The target was the DNA repair protein RecO from the Patescibacteria group.

Target sequence: MVERSFICQAVVLKRTSIGETDRVVTLLSQEYGKFAAVAKGVRKLSSTKRALIEPGNIIKAYCVKTKSWPLLTQASLVDDTAHARESLSQIKQLHQLLEILDQLFVELELDRELFNLILTTRSLILDQRSSISFIRQHLEQIIASLGYQSATQAGFENLTDYITSLTNRKIHSFEYLTPKA

Starting minibinder: SDARKEYLIDYLVKRFSEELAGASPEQREEVRDVLGEYLDLIAIQAGDNFGIDDIDMDVVEVLIEDVLN

Modelled complex:
Amino acid sequence: MVERSFICQAVVLKRTSIGETDRVVTLLSQEYGKFAAVAKGVRKLSSTKRALIEPGNIIKAYCVKTKSWPLLTQASLVDDTAHARESLSQIKQLHQLLEILDQLFVELELDRELFNLILTTRSLILDQRSSISFIRQHLEQIIASLGYQSATQAGFENLTDYITSLTNRKIHSFEYLTPKA
Amino acid sequence: SDARKEYLIDYLVKRFSEELAGASPEQREEVRDVLGEYLDLIAIQAGDNFGIDDIDMDVVEVLIEDVLN
């Protein structure tokens, strides 16, 4: 019998409400790439899972495969977003990163170094220790690690336009991290 | 232990007996298997001394419904 359960460390990319109390959570992990899981009862006031699945958190996800999406049975917090300086620009940068990751990644295992690069890029945004251009350099390193040319080599002045061309999906978040070249 | 895990599975099956009333023997075995996997995840996270309070009954319900559908 193939085991249904699995455990992974993942970045929470987004969540969508279903029904009164449940959420679909999109996770980015090293082992499985980007995947969705169902978290039951997280909208109840007493749910311990609710705070864990905030977009941008890093969690240890405990899952059981089902006939549909995996069920997120438990989670442990690895790192939250409380390090943000409460600035609107940090919030916008974080959500832009999460949307870019959601568009670029699929359900395929990542190299350890690529996953670590993603975590580092998130940390730079949360800690504001680096300029926007330095954070953008890390984004370009992520794109290069997936085997793509740089935006400049592909003939794009704007990184968001380039990512759109790669994914055929428009980036809808604020373009704070991808200003014109 | 295996004996404690079996005890907890028996408790959960009894608690959801109405949901399981129409289940085939094969479905009942599959329910026990998947509940065992969930309890293993709890033990990995919380340690082998976890109790009934560590079991999320909403999770149990979803796992049972998945098997029965």

All structures and binding outcomes here were computed, and none was measured.

With Leu41Arg+Gln45Glu+Asp58Asn in place, predicted binding fell far below that of the starting design, the first incumbent. The variant had no reliable placement on the target. In the binder's second helix, Leu41 had rested on the target's Ser5, Ile7 and Tyr62, and Gln45 had hydrogen-bonded to its Gln74, Ala75 and Ser76. Asp58, in the third helix, had paired with target Lys44. Putting charges against a partly nonpolar strand surface and removing a salt bridge could both have been costly.

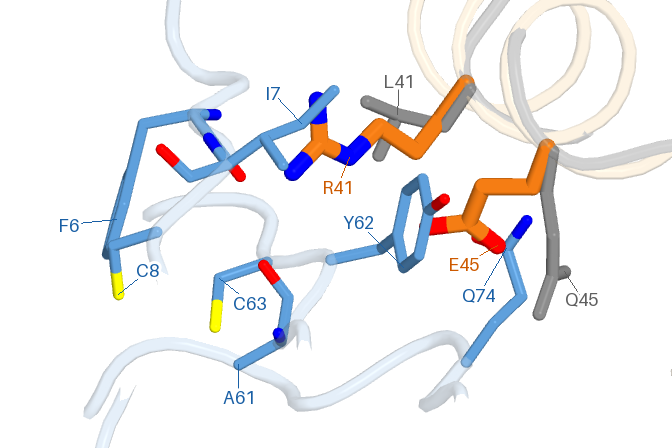
Leu41Arg and Gln45Glu laid onto the incumbent's pose, with old side chains gray, new ones orange and target residues, including Ile7, Tyr62 and Gln74, blue. Dashes in these pictures mark polar contacts in a single prediction; the text counts only contacts that most of the models share.

The Tyr11Leu+Ile42Val+Val59Ile variant, modelled with the target, appeared to be a stronger binder and became the incumbent. In the third helix, Ile59 kept valine's contacts with target Leu71 and Thr73 and also reached Lys40. Binder position 11 stayed off the interface, and 42 still only grazed target Gln74. Elsewhere, binder Ile44 gained target Tyr62, while Gln45 lost its bond to Ser76. Fuller nonpolar packing was a plausible explanation, though no mutation was isolated.

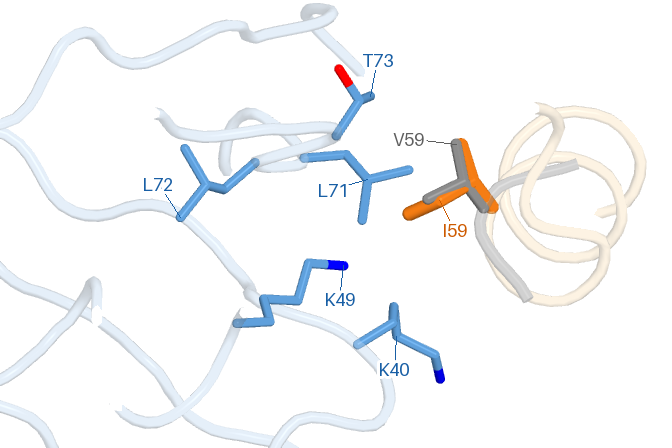
Val59Ile beside target Lys40, Leu71 and Thr73.

According to the prediction, Glu37Ala+Leu41Thr+Gln45Phe made the binder far worse at holding the target. No dependable complex emerged. The mutations removed the side chain with which binder Glu37 had hydrogen-bonded to target Arg4 and Ser5, shortened Leu41 and took away the amide of Gln45. Altering so much of the second helix's binding face at once may have left it poorly anchored.

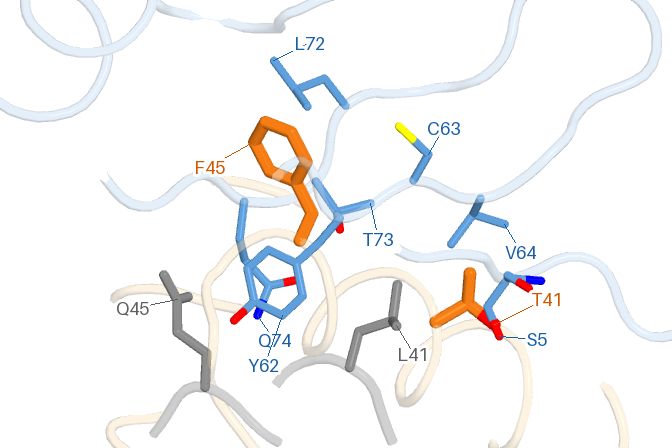
Leu41Thr and Gln45Phe laid onto the incumbent's pose near target Ser5, Tyr62 and Gln74.

Upon Leu41Thr+Gln45Phe+Met57Pro, the complex was predicted to form less readily. Binder Thr41 hydrogen-bonded to target Thr73 and Gln74 and still touched Tyr62, but gave up Ser5 and Ile7. Phe45 lay against target Tyr62 and Gln74 without glutamine's hydrogen bonds. Pro57 made no lasting contact, though proline could have disturbed the third helix. Binder Ile59 also lost target Lys40, and Glu37 its bond to the Arg4 backbone. The new polar contacts apparently did not cover these losses.

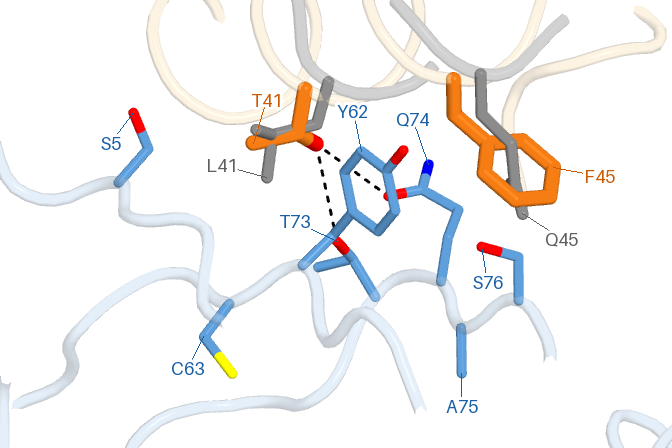
Leu41Thr and Gln45Phe with target Tyr62, Thr73 and Gln74.

The predicted outcome for Glu30Arg+Leu41Ala+Val67Ile, against the incumbent, was a large loss. The binder could not be placed with confidence. Its Glu30, in the second helix, had formed a salt bridge with target Arg4, so arginine there probably turned attraction into repulsion. Alanine also removed most of Leu41's packing surface, while binder Val67 had only brushed target Arg4 and Lys67.

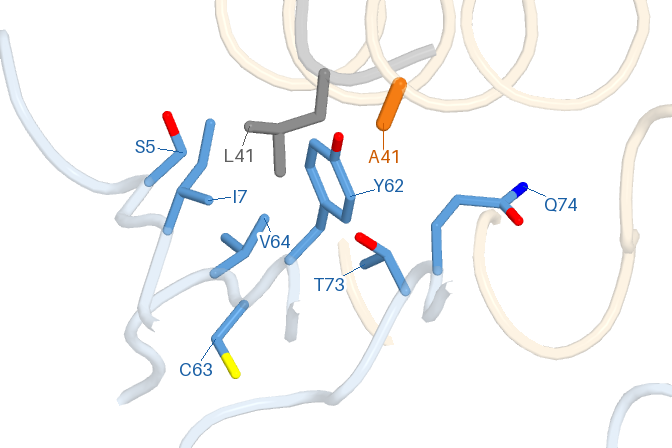
Leu41Ala among target Ser5, Ile7 and Tyr62.

Binding was modelled for Lys14Glu+Glu37Ala+Gln45Phe, which helped, and the variant became the incumbent. Binder Ala37 kept contact with target Arg4 and a backbone hydrogen bond to Ser5, without placing a negative charge beside target Glu3. Phe45 lay against target Tyr62 and Gln74, a suitable setting for an aromatic ring, and Glu14 stayed off the interface. Binder Tyr38 gained target Val64, although the Leu41 bond to Gln74, the Asp56 salt bridge to Lys49 and the Ile59 contact with Lys40 disappeared. Glu37Ala and Gln45Phe had fared badly alongside Leu41Thr, which suggested that the threonine had been the problem, although Lys14Glu also differed between those variants.

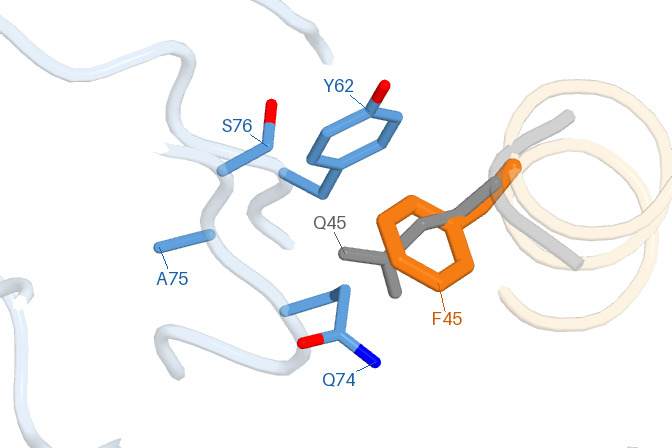
Gln45Phe beside target Tyr62 and Gln74.

With Glu30Gln+Leu41Glu+Phe45Met in place, predicted binding dropped sharply. Binder Gln30 scarcely reached target Arg4, and the salt bridge was gone. Glu41 hydrogen-bonded to target Cys63, Thr73 and Gln74 but lost Ile7, while Met45 kept phenylalanine's partners. The binder also lost its Ala37 bond to target Ser5 and its Tyr38 contact with Val64. Hydrogen bonds may not have repaid the cost of shielding a carboxylate from water.

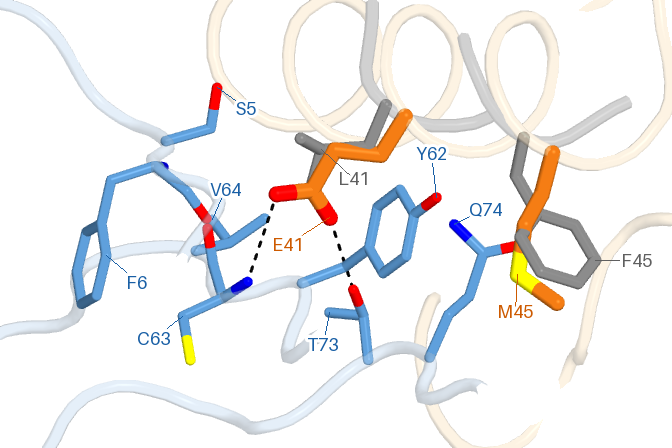
Leu41Glu and Phe45Met with target Tyr62, Cys63, Thr73 and Gln74.

The modelled Val62Tyr+Leu63Phe+Asn69Tyr variant seemed a weaker binder. In the third helix, Tyr62 touched target Lys40 and Leu71 as valine had, and Phe63 added Thr66 and Thr73 to leucine's partners, Val64 and Leu71. Binder position 69 still only skimmed target Lys67. Meanwhile, binder Ala37 lost its bond to target Ser5 and Tyr38 lost Val64, so the larger rings may have nudged the second helix out of place.

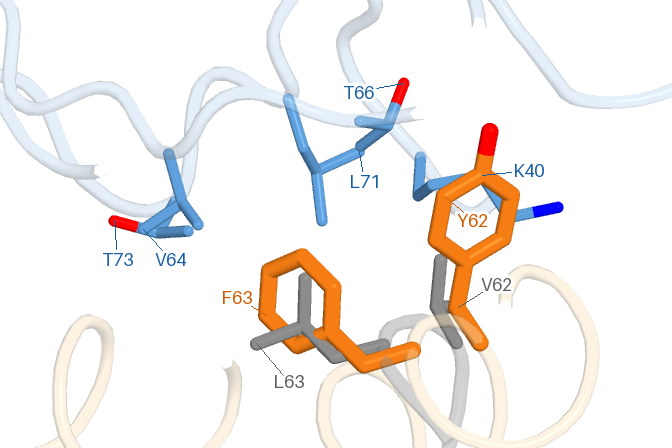
Leu63Phe and Val62Tyr against target Lys40, Val64, Thr66 and Leu71.

According to the prediction, Val62Ile+Asp66Glu+Asn69Gln loosened the binder's hold. Binder Ile62 kept the same partners, and the terminal Gln69 made a backbone hydrogen bond to target Lys67. Glu66, late in the third helix, retained target Thr66 and a bond from its own backbone to Lys67. However, it lost aspartate's packing on Lys67 and its bond to that residue's backbone. The shorter acid probably fitted this target loop better.

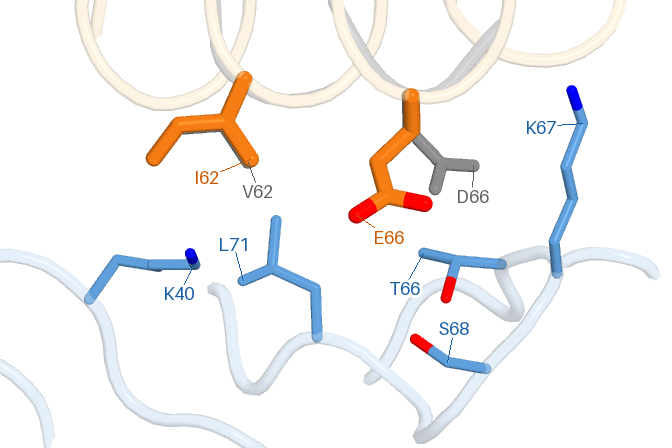
Asp66Glu and Val62Ile near target Lys40, Thr66, Lys67 and Leu71.

Upon Glu30Tyr+Phe45Ser+Asp66Tyr, the modelled complex formed much less readily. Binder Tyr30 touched target Arg4 and bonded to the Lys67 backbone, but could not form a salt bridge. Ser45 bonded to target Gln74 and left Tyr62 behind. Tyr66 lay on target Lys40, Thr66 and Leu71 without aspartate's bonds to Lys67. Binder Ala37, Tyr38 and Ile59 lost contacts too. The added rings seemed poor substitutes for acids facing basic target loops.

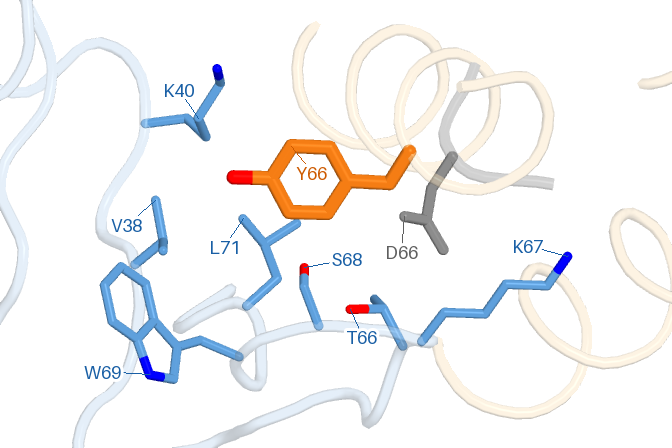
Asp66Tyr among target Lys40, Thr66, Lys67 and Leu71.

For Ala37Glu+Leu41Gly+Val62Asp, the predicted outcome was roughly a wash, and the incumbent stayed. Binder Gly41 lost nearly all of leucine's packing, but Glu37 bonded to target Ser5 and Tyr62, and Asp62 traded contact with Leu71 for a salt bridge to Lys40. Binder Phe45 gained target Ile7 and Lys60, while Tyr38, Ile59 and Val67 lost contacts. Leu41 was therefore replaceable in this combination, perhaps because Phe45 took over Ile7 and the new polar contacts compensated.

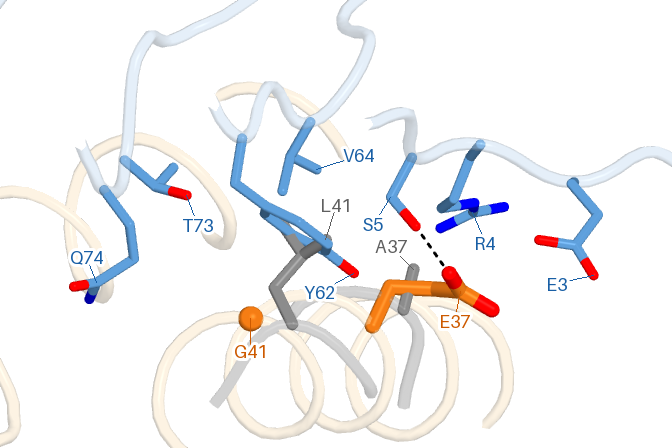
Leu41Gly and Ala37Glu near target Arg4, Ser5 and Tyr62.

Binding was computed for Tyr38Arg+Asp58Ser+Asp66Lys, which hurt it badly. No credible arrangement with the target was found. Binder Tyr38, in the second helix, had covered target Val64 and Thr73, and Asp66 had engaged Thr66 and Lys67. Asp58 had no stable contact in this incumbent. All three mutations made the binder more positive, which probably suited a surface bearing Lys40, Lys44 and Lys67 poorly.

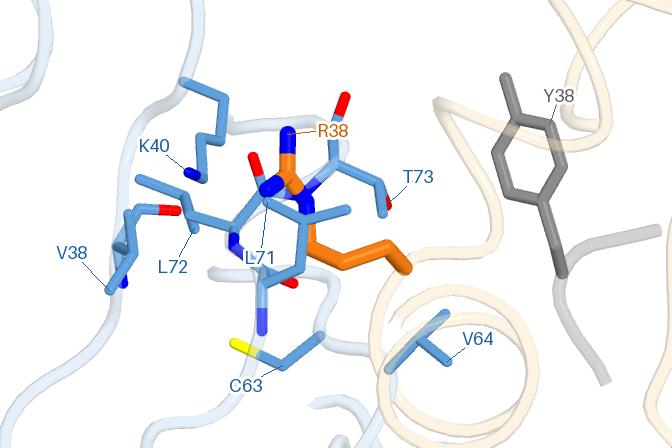
Tyr38Arg laid onto the incumbent's pose near target Val64, Leu71 and Thr73.

With Leu41Met+Val62Tyr+Leu63Tyr in place, predicted binding fell steeply. The binder's position became uncertain, so no new contacts could be assigned. Methionine was a mild replacement for Leu41, but the tyrosines added bulk and hydroxyl groups where binder Val62 and Leu63 had flanked target Leu71. As with the earlier aromatic pair at these positions, crowding was a possible cause.

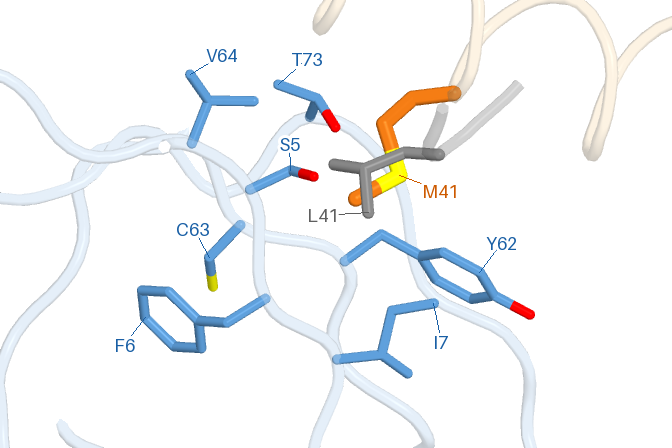
Leu41Met beside target Ser5, Ile7, Tyr62 and Cys63.

Modelled with the target, the Val62Ile+Leu63Arg+Val67Asn variant looked a far weaker binder. It found no well-defined binding position. Arginine brought a charge to where binder Leu63 had met the nonpolar target residues Val64 and Leu71, the likeliest difficulty. Ile62 was a conservative replacement, and binder Val67 had bonded to target Lys67 through its backbone, which asparagine could in principle also do.

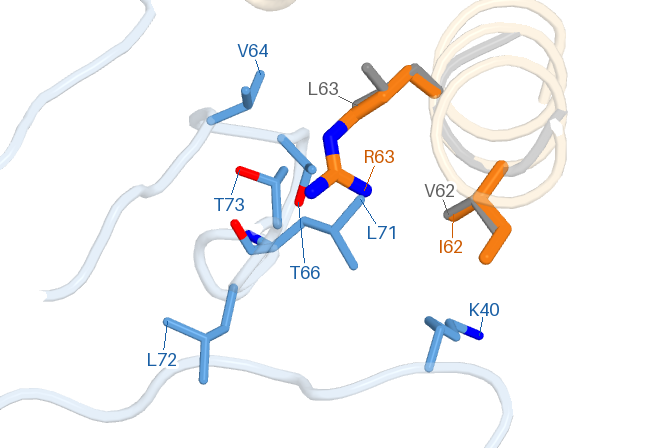
Val62Ile and Leu63Arg laid onto the incumbent's pose near target Lys40, Val64 and Leu71.

The prediction had Leu41Ile+Phe45Pro+Asp66Pro leaving the binder much worse at holding the target. No trustworthy complex was obtained. The prolines removed the binder's ring from target Tyr62 and its acid from the Lys67 loop. Lacking a backbone amide hydrogen, they may also have distorted both contacting helices, so little could be concluded about isoleucine at 41.

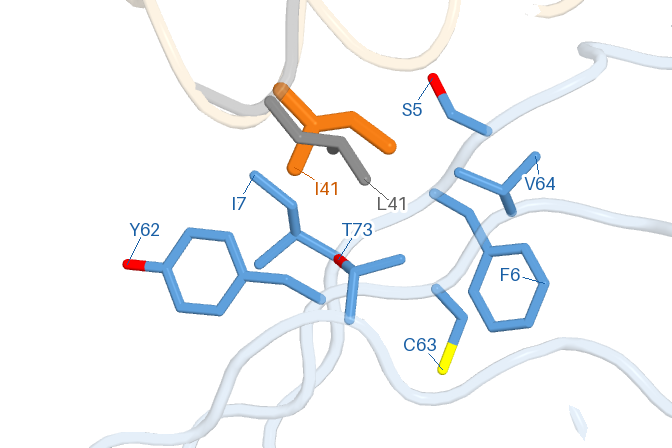
Leu41Ile laid onto the incumbent's pose near target Ser5, Ile7 and Tyr62.

Upon Ala37Leu+Leu63Ala+Val67Phe, the complex was expected to form far less readily. Its geometry was again unreliable. Alanine at binder position 63 probably left target Val64 and Leu71 poorly covered. Leu37 lacked both alanine's compactness and glutamate's ability to hydrogen-bond beside target Arg4 and Ser5, and Phe67 added bulk near the target's Lys67 loop. Any of these could have contributed.

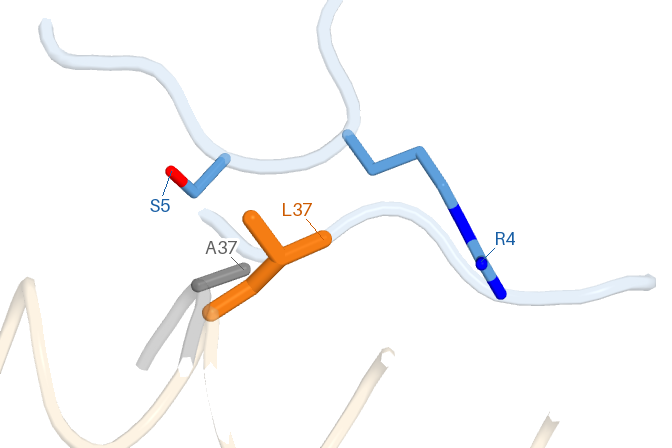
Ala37Leu next to target Arg4 and Ser5.

Compared with the incumbent, the predicted outcome for Asp10Asn+Ile44Ala+Ala46Asn was a gain, and the mutations were kept. In the second helix, Ala44 only grazed target Ile7 and Tyr62, whereas isoleucine had rested on Ile7. Binder positions 10 and 46 made no persistent target contact before or after. The contacts did not explain the improvement.

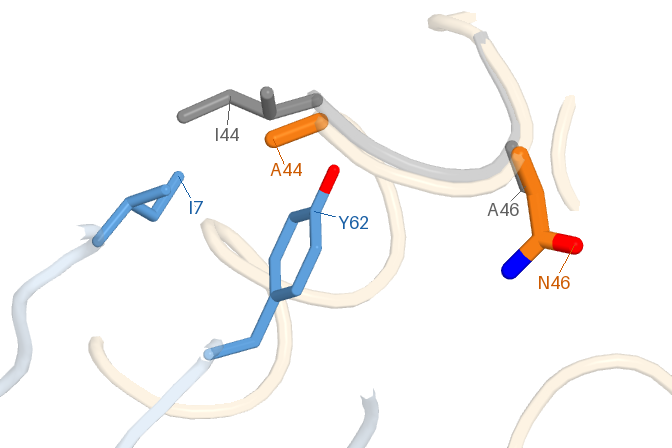
Ile44Ala and Ala46Asn with target Ile7 and Tyr62.

This variant was the best overall, with a confidently modelled interface and far better predicted binding than the start. It carried Asp10Asn+Tyr11Leu+Lys14Glu+Glu37Ala+Ile42Val+Ile44Ala+Gln45Phe+Ala46Asn+Val59Ile.

Final sequence: SDARKEYLINLLVERFSEELAGASPEQREEVRDVLGAYLDLVAAFNGDNFGIDDIDMDIVEVLIEDVLN

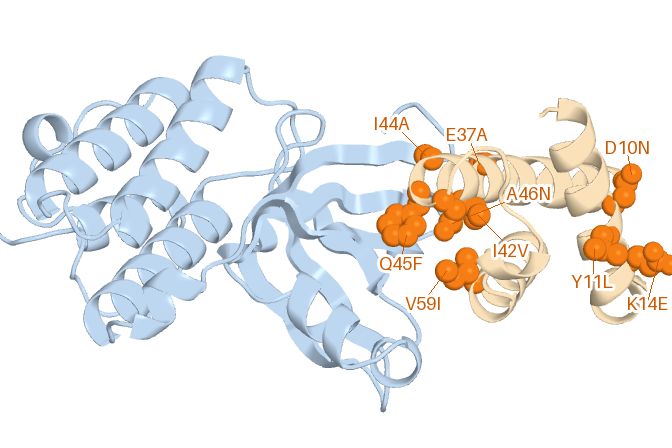
The final complex, with the target pale blue, the binder pale orange and side chains that differ from the start as orange spheres.

Although mutations always came in groups, the predictions favored a consistent layout, with nonpolar side chains from two helices over the target's strands and acids facing the basic residues around them. In the binder's second helix, this meant Tyr38 on target Val64 and Thr73, Leu41 on Ser5, Ile7, Tyr62 and Cys63, and Phe45 on Tyr62 and Gln74. Binder Val34 and Ala37 lay against target Arg4. Glutamate was also workable at 37, and position 44 did not need a large side chain. In the third helix, medium-sized aliphatic residues, Ile59, Val62 and Leu63, surrounded target Leu71.

At the edges, the predictions favored binder Glu30 against target Arg4 and the short Asp66 against the Lys67 loop, supported by backbone bonds from Val67 and Asn69. Binder Asp58 paired with target Lys44, though not in every model. They disfavored variants with added positive charge at the interface, aromatic pairs at binder positions 62 and 63, a small or charged residue at 63, or prolines in the contacting helices. Every replacement of Leu41 came with a predicted loss except glycine, which held level when accompanied by acids at 37 and 62.